User: Here is the target, an IrrE N-terminal-like domain-containing protein from Bacillales: MKKESLDLVVRELLERSGSLVDIKLESHFPGNRIAGGKYSMGTHTVTLYMEEIKNQCLQLFSSAERFLDYFTVVFAHELGHAEDQELEELANYLDTCLTEQERCLTALKIEENAWAFAEKLLPDMDKVFMQKIIYHSLKPYREQLQMEPA

And here is the starting design, a 75-residue minibinder: MSFSKNDDDDIPNDHDKLFALGMKQLLLEKYKKSTDPEEKEELKKRALKIYEQYKDDPIYLKKANKEFEELFLNQ

Predicted complex (target, then binder):
């Protein structure tokens, strides 16, 4: 995948979102985590990890041919965090949560806010493609909540 | 897909763990369905990497870790 295509996606989404985040493109996530993207509140920075994004695309779609679209969706999700007016409040609440259910519900809300933003940012994205990504992203949260007593 | 309040990349948060759970579940489902030995070995390697990182998680990955152990480690 050419760097020029990635730079074009980054520029377009920054313009479309109006976001002022700093952007970093890295090859691999430092340490042992497998995240494709990260938003850092302290530095207002979105970092995208190219090899992890490629691996996730392969895992979800059995092919890397949609890599640029998957990168675009991951980036839009992280911009959703960066532009979420509720994020700081929800993150602070997460620091005070005592039960597993309360933590998972709050974490789910953070992800849902980011996906809502991403869907608005990408109105022309293949809906089936995007809904599959969202489904798999939210599935572990929803299963955790369904398995816990109320 | 993750965010960080503290910028400490070495400490997984709830989102890191839940994302890892989702990917581990997907890898194991593909492993069980695959008929290609090279694909199965690669899927097992990826699932093992997640298992080793989160094998002591008492909350989100507890059940998935037990399933992995029963499938590949407990004989």
């Amino acid at each position: 995948m050419k760097k020029e295509s990635l730079d074009l996606v980054v520029r377009e989404l920054l313009e479309r979102s109006g976001s002022l985040v700093d952007i970093k493109l890295e090859s691999h996530f430092p340490g042992n985590r497998i995240a494709g993207g990260k938003y850092s509140m302290g530095t207002h920075t979105v970092t995208l990890y190219m090899e992890e994004i490629k691996n996730q695309c392969l895992q979800l779609f059995s092919s890397a041919e949609r890599f640029l679209d998957y990168f675009t969706v991951v980036f839009a999700h992280e911009l959703g965090h960066a532009e979420d007016q509720e994020l700081e409040e929800l993150a602070n609440y997460l620091d005070t949560c005592l039960t597993e259910q309360e933590r998972c519900l709050t974490a789910l809300k953070i992800e849902e806010n980011a996906w809502a933003f991403a869907e608005k940012l990408l109105p022309d994205m293949d809906k089936v493609f995007m809904q599959k990504i969202i489904y798999h992203s939210l599935k572990p949260y929803r299963e955790q909540l369904q398995m816990e007593p109320a | 897909m993750s965010f960080s309040k503290n910028d400490d990349d070495d400490i997984p948060n709830d989102h890191d763990k839940l994302f890892a759970l989702g990917m581990k579940q997907l890898l194991l489902e593909k492993y069980k369905k695959s008929t290609d030995p090279e694909e199965k070995e690669e899927l097992k390697k990826r699932a093992l990497k997640i298992y080793e990182q989160y094998k002591d998680d008492p909350i989100y990955l507890k059940k998935a870790n037990k399933e992995f152990e029963e499938l590949f480690l407990n004989q």

Where do they meet?

Reply: The binder's short N-terminal strand pairs with the target's strand at Gly37 to Ser40. An acidic binder loop passes target Arg33, and the binder's first helix runs along target Ile34, Gln59, Pro140 and Tyr141, with its second helix alongside. Every structure and effect on binding here is computed, not measured. Each variant is compared with the reference, the best design so far.

User: In which direction do S2I and F3Y push binding?

Reply: Upward, in the prediction. Binder Ile2 keeps the backbone hydrogen bonds to target Gly37 and Tyr39 and adds packing against Phe29, Ala35 and Lys38. Binder Tyr3 stays among target Met41, Leu87, Ala91 and Ile110, though it loses Tyr39 and His81. The added nonpolar contact may explain the gain, but neither edit is isolated. Both carry forward.

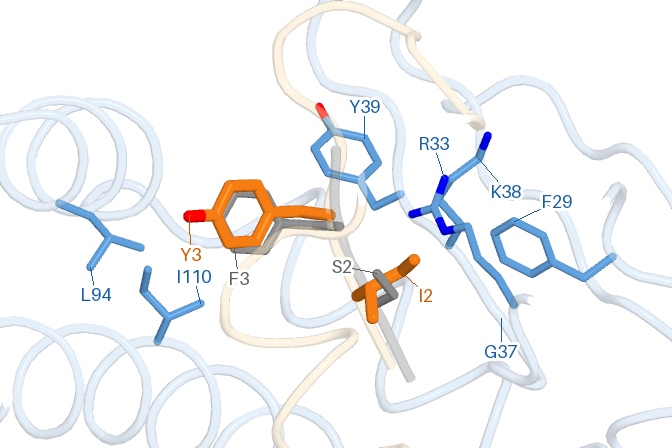
S2I and F3Y near target Phe29, Lys38 and Ile110, with old side chains gray, new ones orange and target residues blue. Throughout, dashed lines are the polar contacts of just the one model drawn; a bond that most other predictions lack is treated as absent in the text.

User: Assess whether S4E and D14E damage binding.

Reply: They do; predicted binding suffers, and no reliable pose emerges. In the reference, binder Ser4 pairs through its backbone with target Tyr39 and Met41, while binder Asp14, in the first helix, only grazes target Leu94 and Arg103. Glutamate may fit the paired strand poorly, but the cause is uncertain.

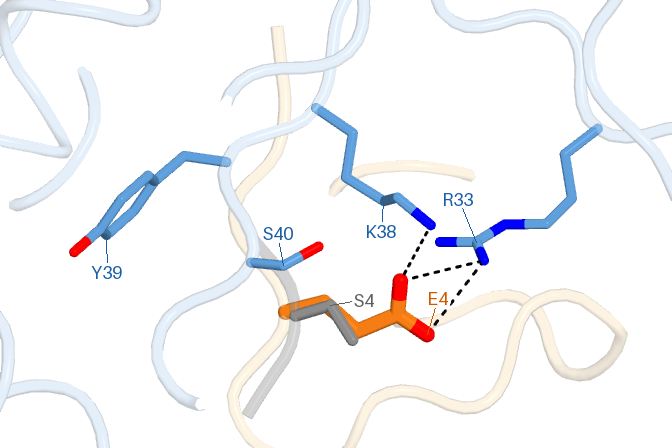
S4E beside target Lys38, Tyr39 and Ser40.

User: Could I2Y and R46Y weaken the interaction?

Reply: Unlikely; they should strengthen it greatly. Binder Tyr2 keeps isoleucine's contacts and adds a hydrogen bond to target Arg33. In the binder's second helix, Arg46 only brushes target Gln59, whereas Tyr46 lies against Ile34, Asn55 and Gln59. Tyrosine's broad ring and polar tip plausibly suit such partly polar surfaces. Both edits join the reference.

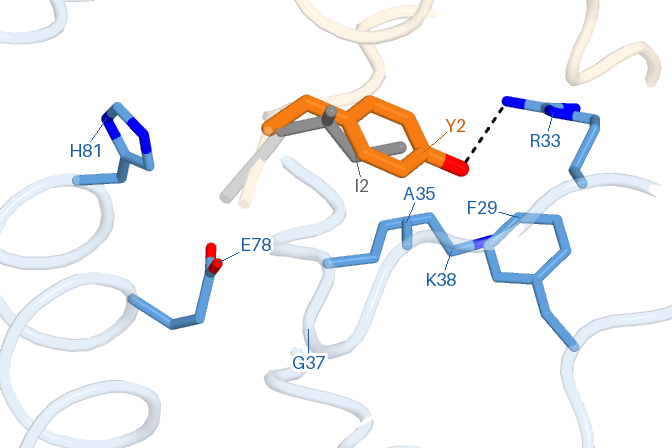
I2Y among target Phe29, Arg33, Ala35 and Lys38.

User: Would K30Q and Y46L strengthen the binder's grip?

Reply: No, the predicted grip is much weaker, with no dependable pose. Binder Lys30, in the first helix, hydrogen bonds to target Gln59, including its backbone, and binder Tyr46 rests against that same residue. Shortening both side chains may undo this patch.

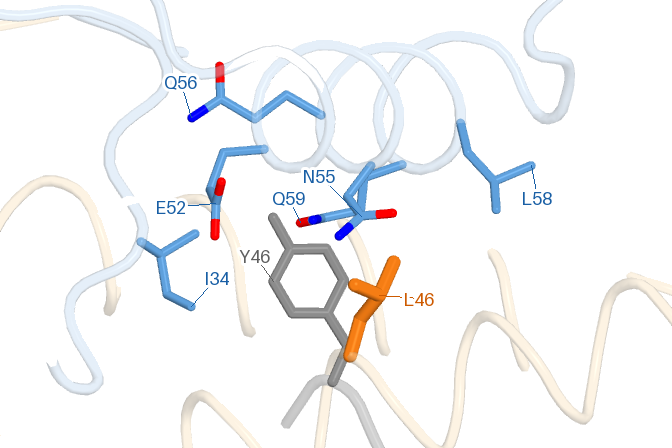
Y46L near target Ile34, Asn55 and Gln59.

User: Does the variant with H15S and Q25K bind less or more avidly than the reference?

Reply: More avidly, by prediction. Both sit in the binder's first helix. His15 packs against target Ala107, Ile110, Glu111 and Tyr141 and bonds to the Ala107 backbone; the smaller Ser15 instead hydrogen bonds to Glu111 and Tyr141. Binder Gln25 hardly reaches target Glu143, while positively charged Lys25 forms a salt bridge with it. Either improved polar match could be responsible, and both are kept.

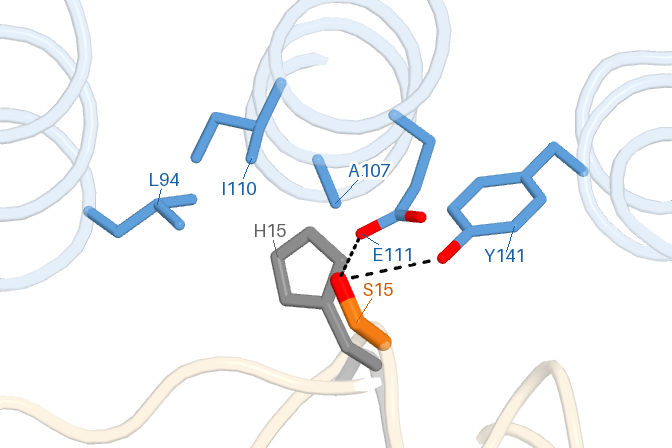
H15S near target Ala107, Glu111 and Tyr141.

User: Which way do L18M and K63N move binding?

Reply: Downward, as modelled. In the binder's first helix, Met18 keeps leucine's packing on target Pro140 and Tyr141 and adds Gln144. Position 63, in the third helix, goes from no steady contact to grazing target Met147. Elsewhere, binder Asp7, Met23 and Ile59 lose contacts, but the edited sites don't explain the decline.

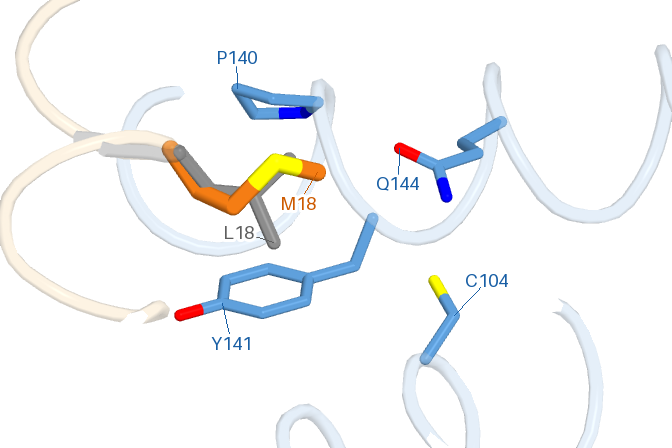
L18M beside target Pro140, Tyr141 and Gln144.

User: Assess whether Y2I and K49R harm binding.

Reply: They don't; predicted binding is stable. Binder Ile2 gives up the hydrogen bond to target Arg33 but packs on Phe29 and Ala35. In the second helix, binder Arg49 retains lysine's salt bridge to target Glu52 and adds bonds to the backbone of Asn32 and Arg33. Binder Ser15 loses its hydrogen bonds, so gains and losses may cancel. The reference stays.

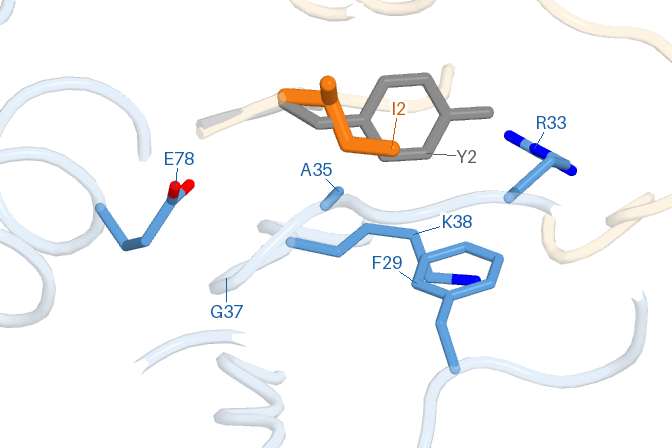
Y2I near target Phe29, Arg33 and Ala35.

User: Might P12A and D14N weaken the interaction?

Reply: Yes, they likely weaken it severely, and the pose becomes uncertain. In the reference, the binder's loop residue Pro12 packs on target Arg33, and binder Asp14 now forms a salt bridge with target Arg103. Alanine is less rigid and asparagine lacks the charge; either loss could matter.

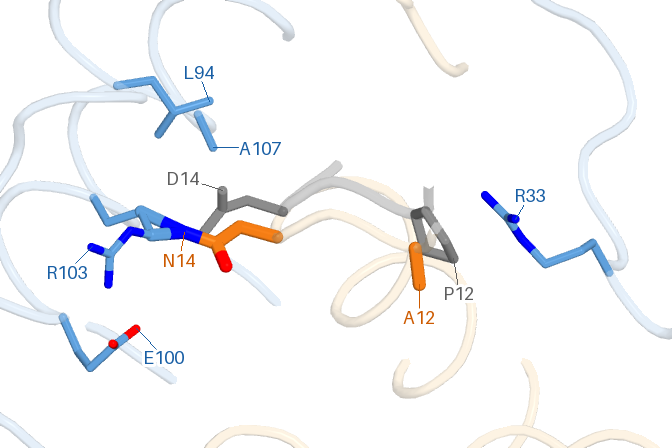
P12A and D14N with target Arg33 and Arg103.

User: Would K30L and Y46F tighten the grip?

Reply: No, they are expected to weaken it sharply, leaving no trustworthy pose. Leucine's side chain cannot make binder Lys30's hydrogen bonds to target Gln59. Phenylalanine keeps the ring of binder Tyr46 and drops only its hydroxyl, but this pair cannot show whether that smaller change is tolerated.

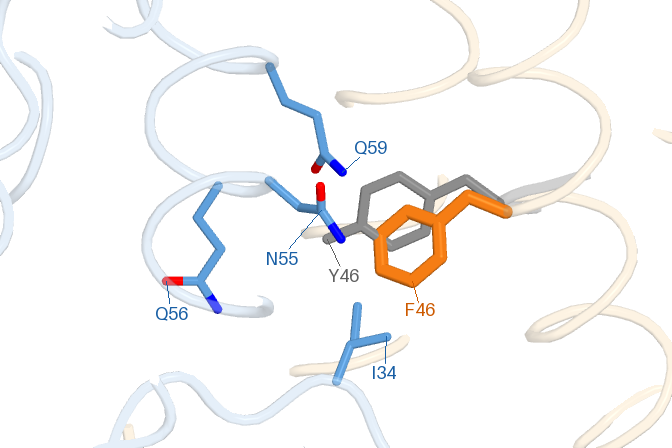
Y46F beside target Ile34, Asn55 and Gln59.

User: With P12R and L26I, is binding less or more avid?

Reply: Far less avid, the prediction says. Binder Arg12 loses proline's contact with target Arg33, and binder Asp10 loses its bonds to target Arg33 and Lys38. In the first helix, binder Leu26 touches target Gln59, Leu60 and His136, but Ile26 touches only His136. A positive charge may disturb the acidic loop, and isoleucine's different branching may shorten its reach.

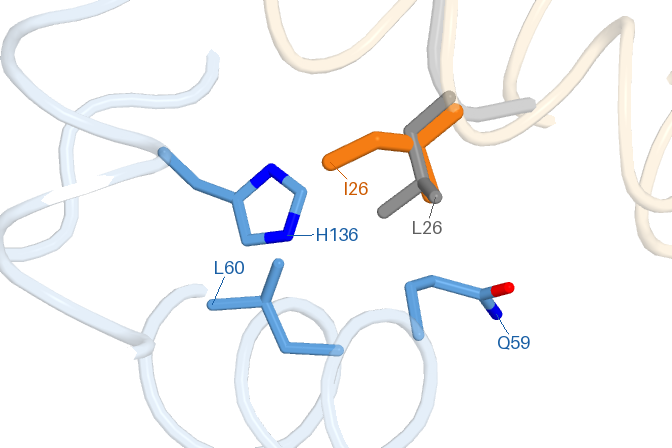
L26I near target Gln59, Leu60 and His136.

User: In which direction do Y2S and Y46R push binding?

Reply: Downward, according to the prediction. Binder Ser2 keeps tyrosine's partners, though binder Met1 loses its backbone bond to target Gly37. Binder Arg46 gains a salt bridge to target Glu52 and a hydrogen bond to Gln59, but leaves Ile34. The new polar bonds apparently don't make up for removing two rings.

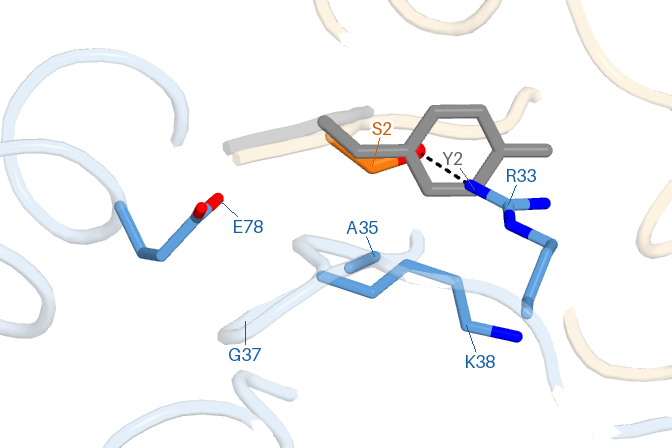
Y2S near target Arg33, Gly37 and Lys38.

User: Assess whether Y2S with S15Y damages binding.

Reply: It does; computed binding suffers badly, and no pose is convincing. The binder's strand loses a ring, while a bulky one replaces Ser15, which hydrogen bonds to target Glu111 and Tyr141. Crowding there is plausible, though the effect of Y2S can't be separated.

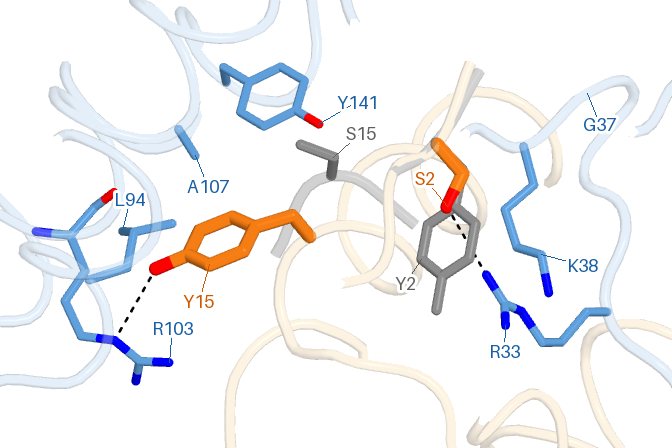
Y2S and S15Y with target Arg33, Lys38, Ala107 and Tyr141.

User: Could K30M and I59V weaken the interaction?

Reply: Yes, they likely weaken it greatly, with no reliable pose. Methionine approaches binder Lys30 in length but lacks the amine that bonds to target Gln59. Valine trims binder Ile59, a loop residue resting on target Glu100. Glutamine, leucine and methionine at position 30 all accompany large losses, which suggests the amine matters, although each comes with another edit.

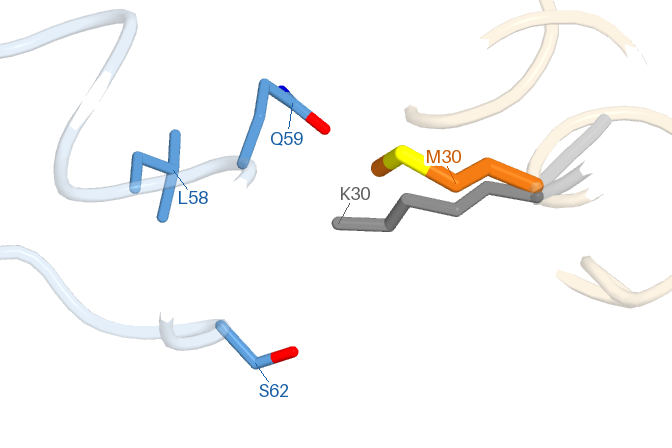
K30M, laid onto the earlier design's pose, near target Leu58, Gln59 and Ser62.

User: Would Y2S and L18F strengthen the grip?

Reply: No, the modelled grip weakens greatly. Binder Ser2 keeps the strand pairing but loses the hydrogen bond to target Arg33, and binder Asp10 also lets go of Arg33. Binder Phe18 adds target Cys104 and Gln144 to leucine's Pro140 and Tyr141, so touching more residues need not mean a better fit.

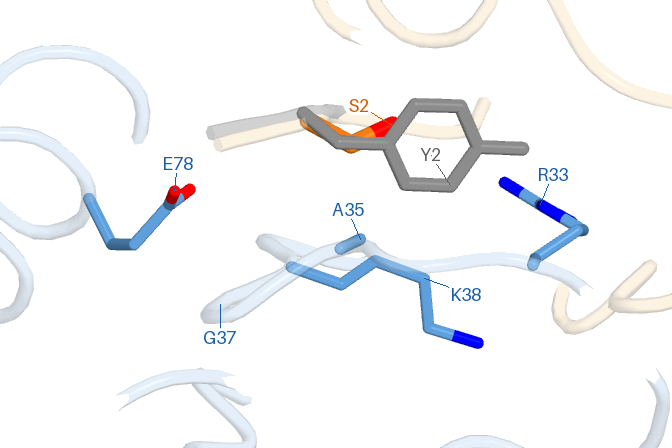
Y2S beside target Arg33, Ala35 and Lys38.

User: Does the variant with M1I and Y54L bind less or more avidly?

Reply: Much less avidly, as computed. Binder Met1 reaches target Val74, His77 and Trp115; the shorter, branched Ile1 packs only on His77, though its backbone bonds to Glu78. Binder Tyr54, in the second helix, only skims target Arg33, and Leu54 makes no steady contact. The underfilled pocket seems the likelier cause, though Tyr54 might support the binder's fold.

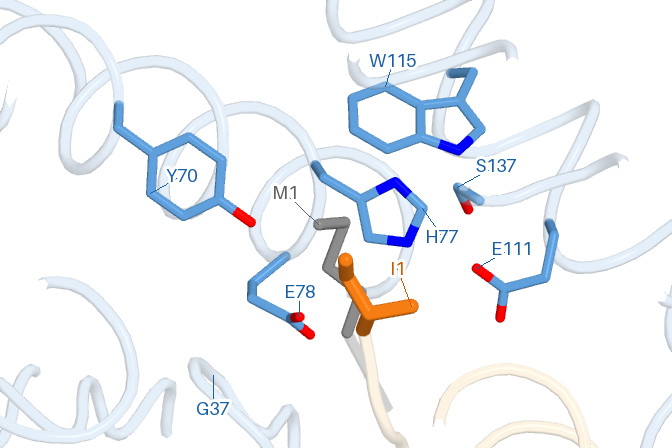
M1I near target His77, Glu78 and Trp115.

User: Where do Y3M and Y46W send binding?

Reply: Downward, in the model. Binder Met3 retains most of tyrosine's largely nonpolar pocket but loses target His81. Binder Trp46 keeps only target Asn55, losing Ile34 and Gln59, so a larger ring apparently fits this patch less well. Binder Asp10 also loses its salt bridges, with Asp9 partly taking over.

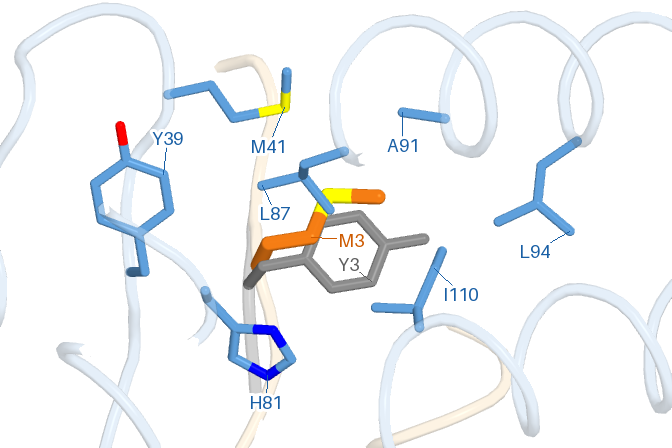
Y3M among target Tyr39, Met41, His81 and Leu87.

User: Assess whether L18V and Y46S hurt binding.

Reply: They do; predicted binding falls steeply. Binder Val18 still touches target Pro140 and Tyr141, but Ser46 has no steady contact. Binder Lys30 also loses a bond to target Gln59, and binder Lys49 leaves target Ile34. The ring at position 46 may help hold this whole patch together.

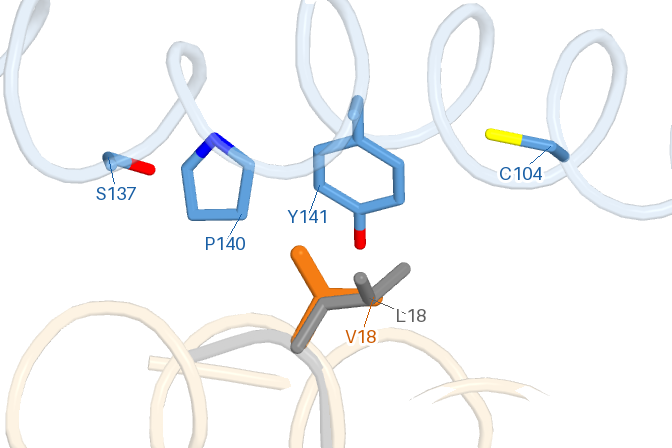
L18V beside target Pro140 and Tyr141.

User: Could F19Q and Q53Y weaken the interaction?

Reply: Yes, probably by a lot. Binder Phe19, in the first helix, packs on target Ile34 and Gln56, whereas Gln19 only grazes Ile34 and Tyr141. In the second helix, binder Tyr53 keeps glutamine's contact with target Arg33 but loses Asn32. Losing nonpolar cover over Ile34 is a plausible cause.

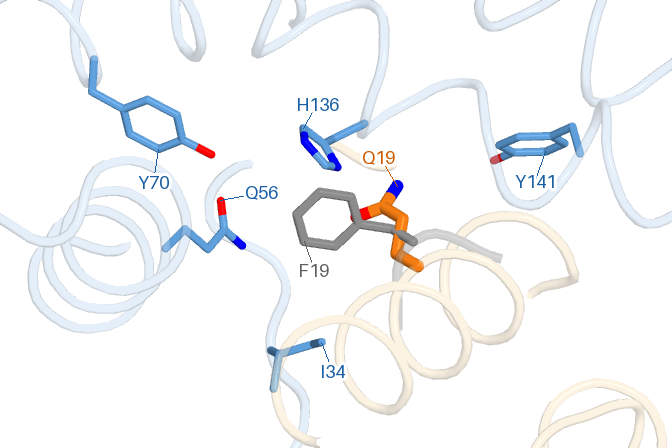
F19Q near target Ile34, Gln56 and Tyr141.

User: Would Y2K and S4D strengthen the grip?

Reply: No, a much weaker grip is predicted. Binder Lys2 puts a positive charge beside target Arg33, where tyrosine makes a hydrogen bond, and loses its backbone bonds to Gly37 and Glu78. Binder Asp4 keeps its strand pairing and touches target Lys38 without a salt bridge. Repulsion may contribute, though both acidic replacements of Ser4 also appear in poorer variants.

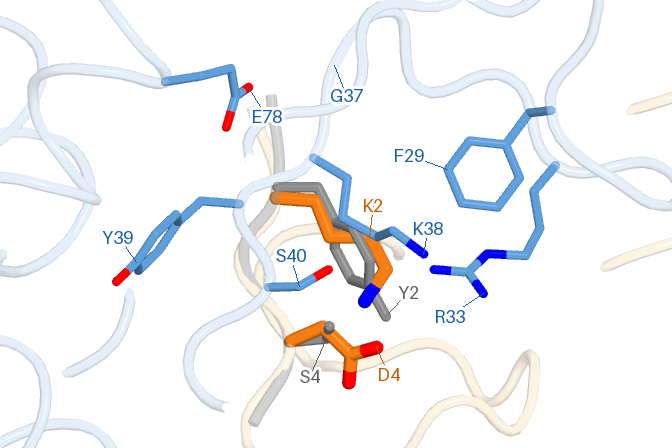
Y2K and S4D near target Arg33, Gly37 and Lys38.

User: Which design comes out best overall?

Reply: The one carrying S2Y, F3Y, H15S, Q25K and R46Y, which has a confidently modelled interface and far better predicted binding than the start.

Its sequence is: MYYSKNDDDDIPNDSDKLFALGMKKLLLEKYKKSTDPEEKEELKKYALKIYEQYKDDPIYLKKANKEFEELFLNQ

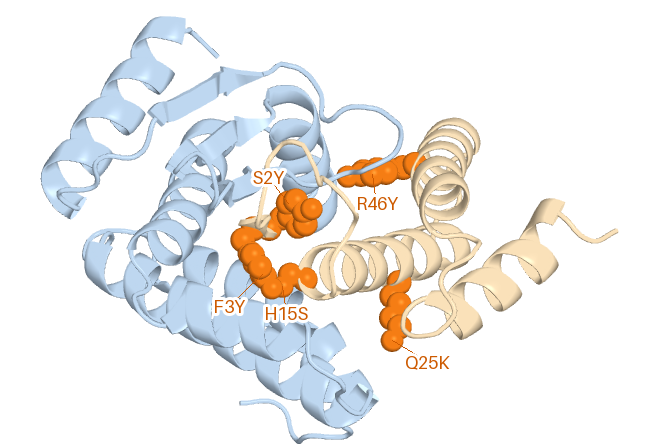
The whole final complex, with the target pale blue, the binder pale orange and side chains that differ from the start as orange spheres.

User: What does this target want from a binder?

Reply: Since the edits come in pairs, preferences at single positions are inferences. The predictions favor a binder strand paired with target Gly37 to Met41, with a long nonpolar Met1 reaching target Trp115, tyrosine or perhaps isoleucine at position 2, an aromatic ring at 3 and a small serine at 4. The following loop does best with Pro12 and acidic residues facing target Arg33 and Lys38.

In the binder's helices, they favor Phe19 and Tyr46 covering target Ile34, leucines at 18 and 26, and Lys30 bonding to target Gln59. Binder Asp14, Ser15 and Lys25 supply polar partners for target Arg103, Glu111 and Glu143, respectively.

They disfavor positive charge at binder positions 2 and 12, serine at 2, acids at 4, bulk at 15, uncharged replacements for Lys30, and side chains at 1, 19, 26 or 46 that give up nonpolar packing.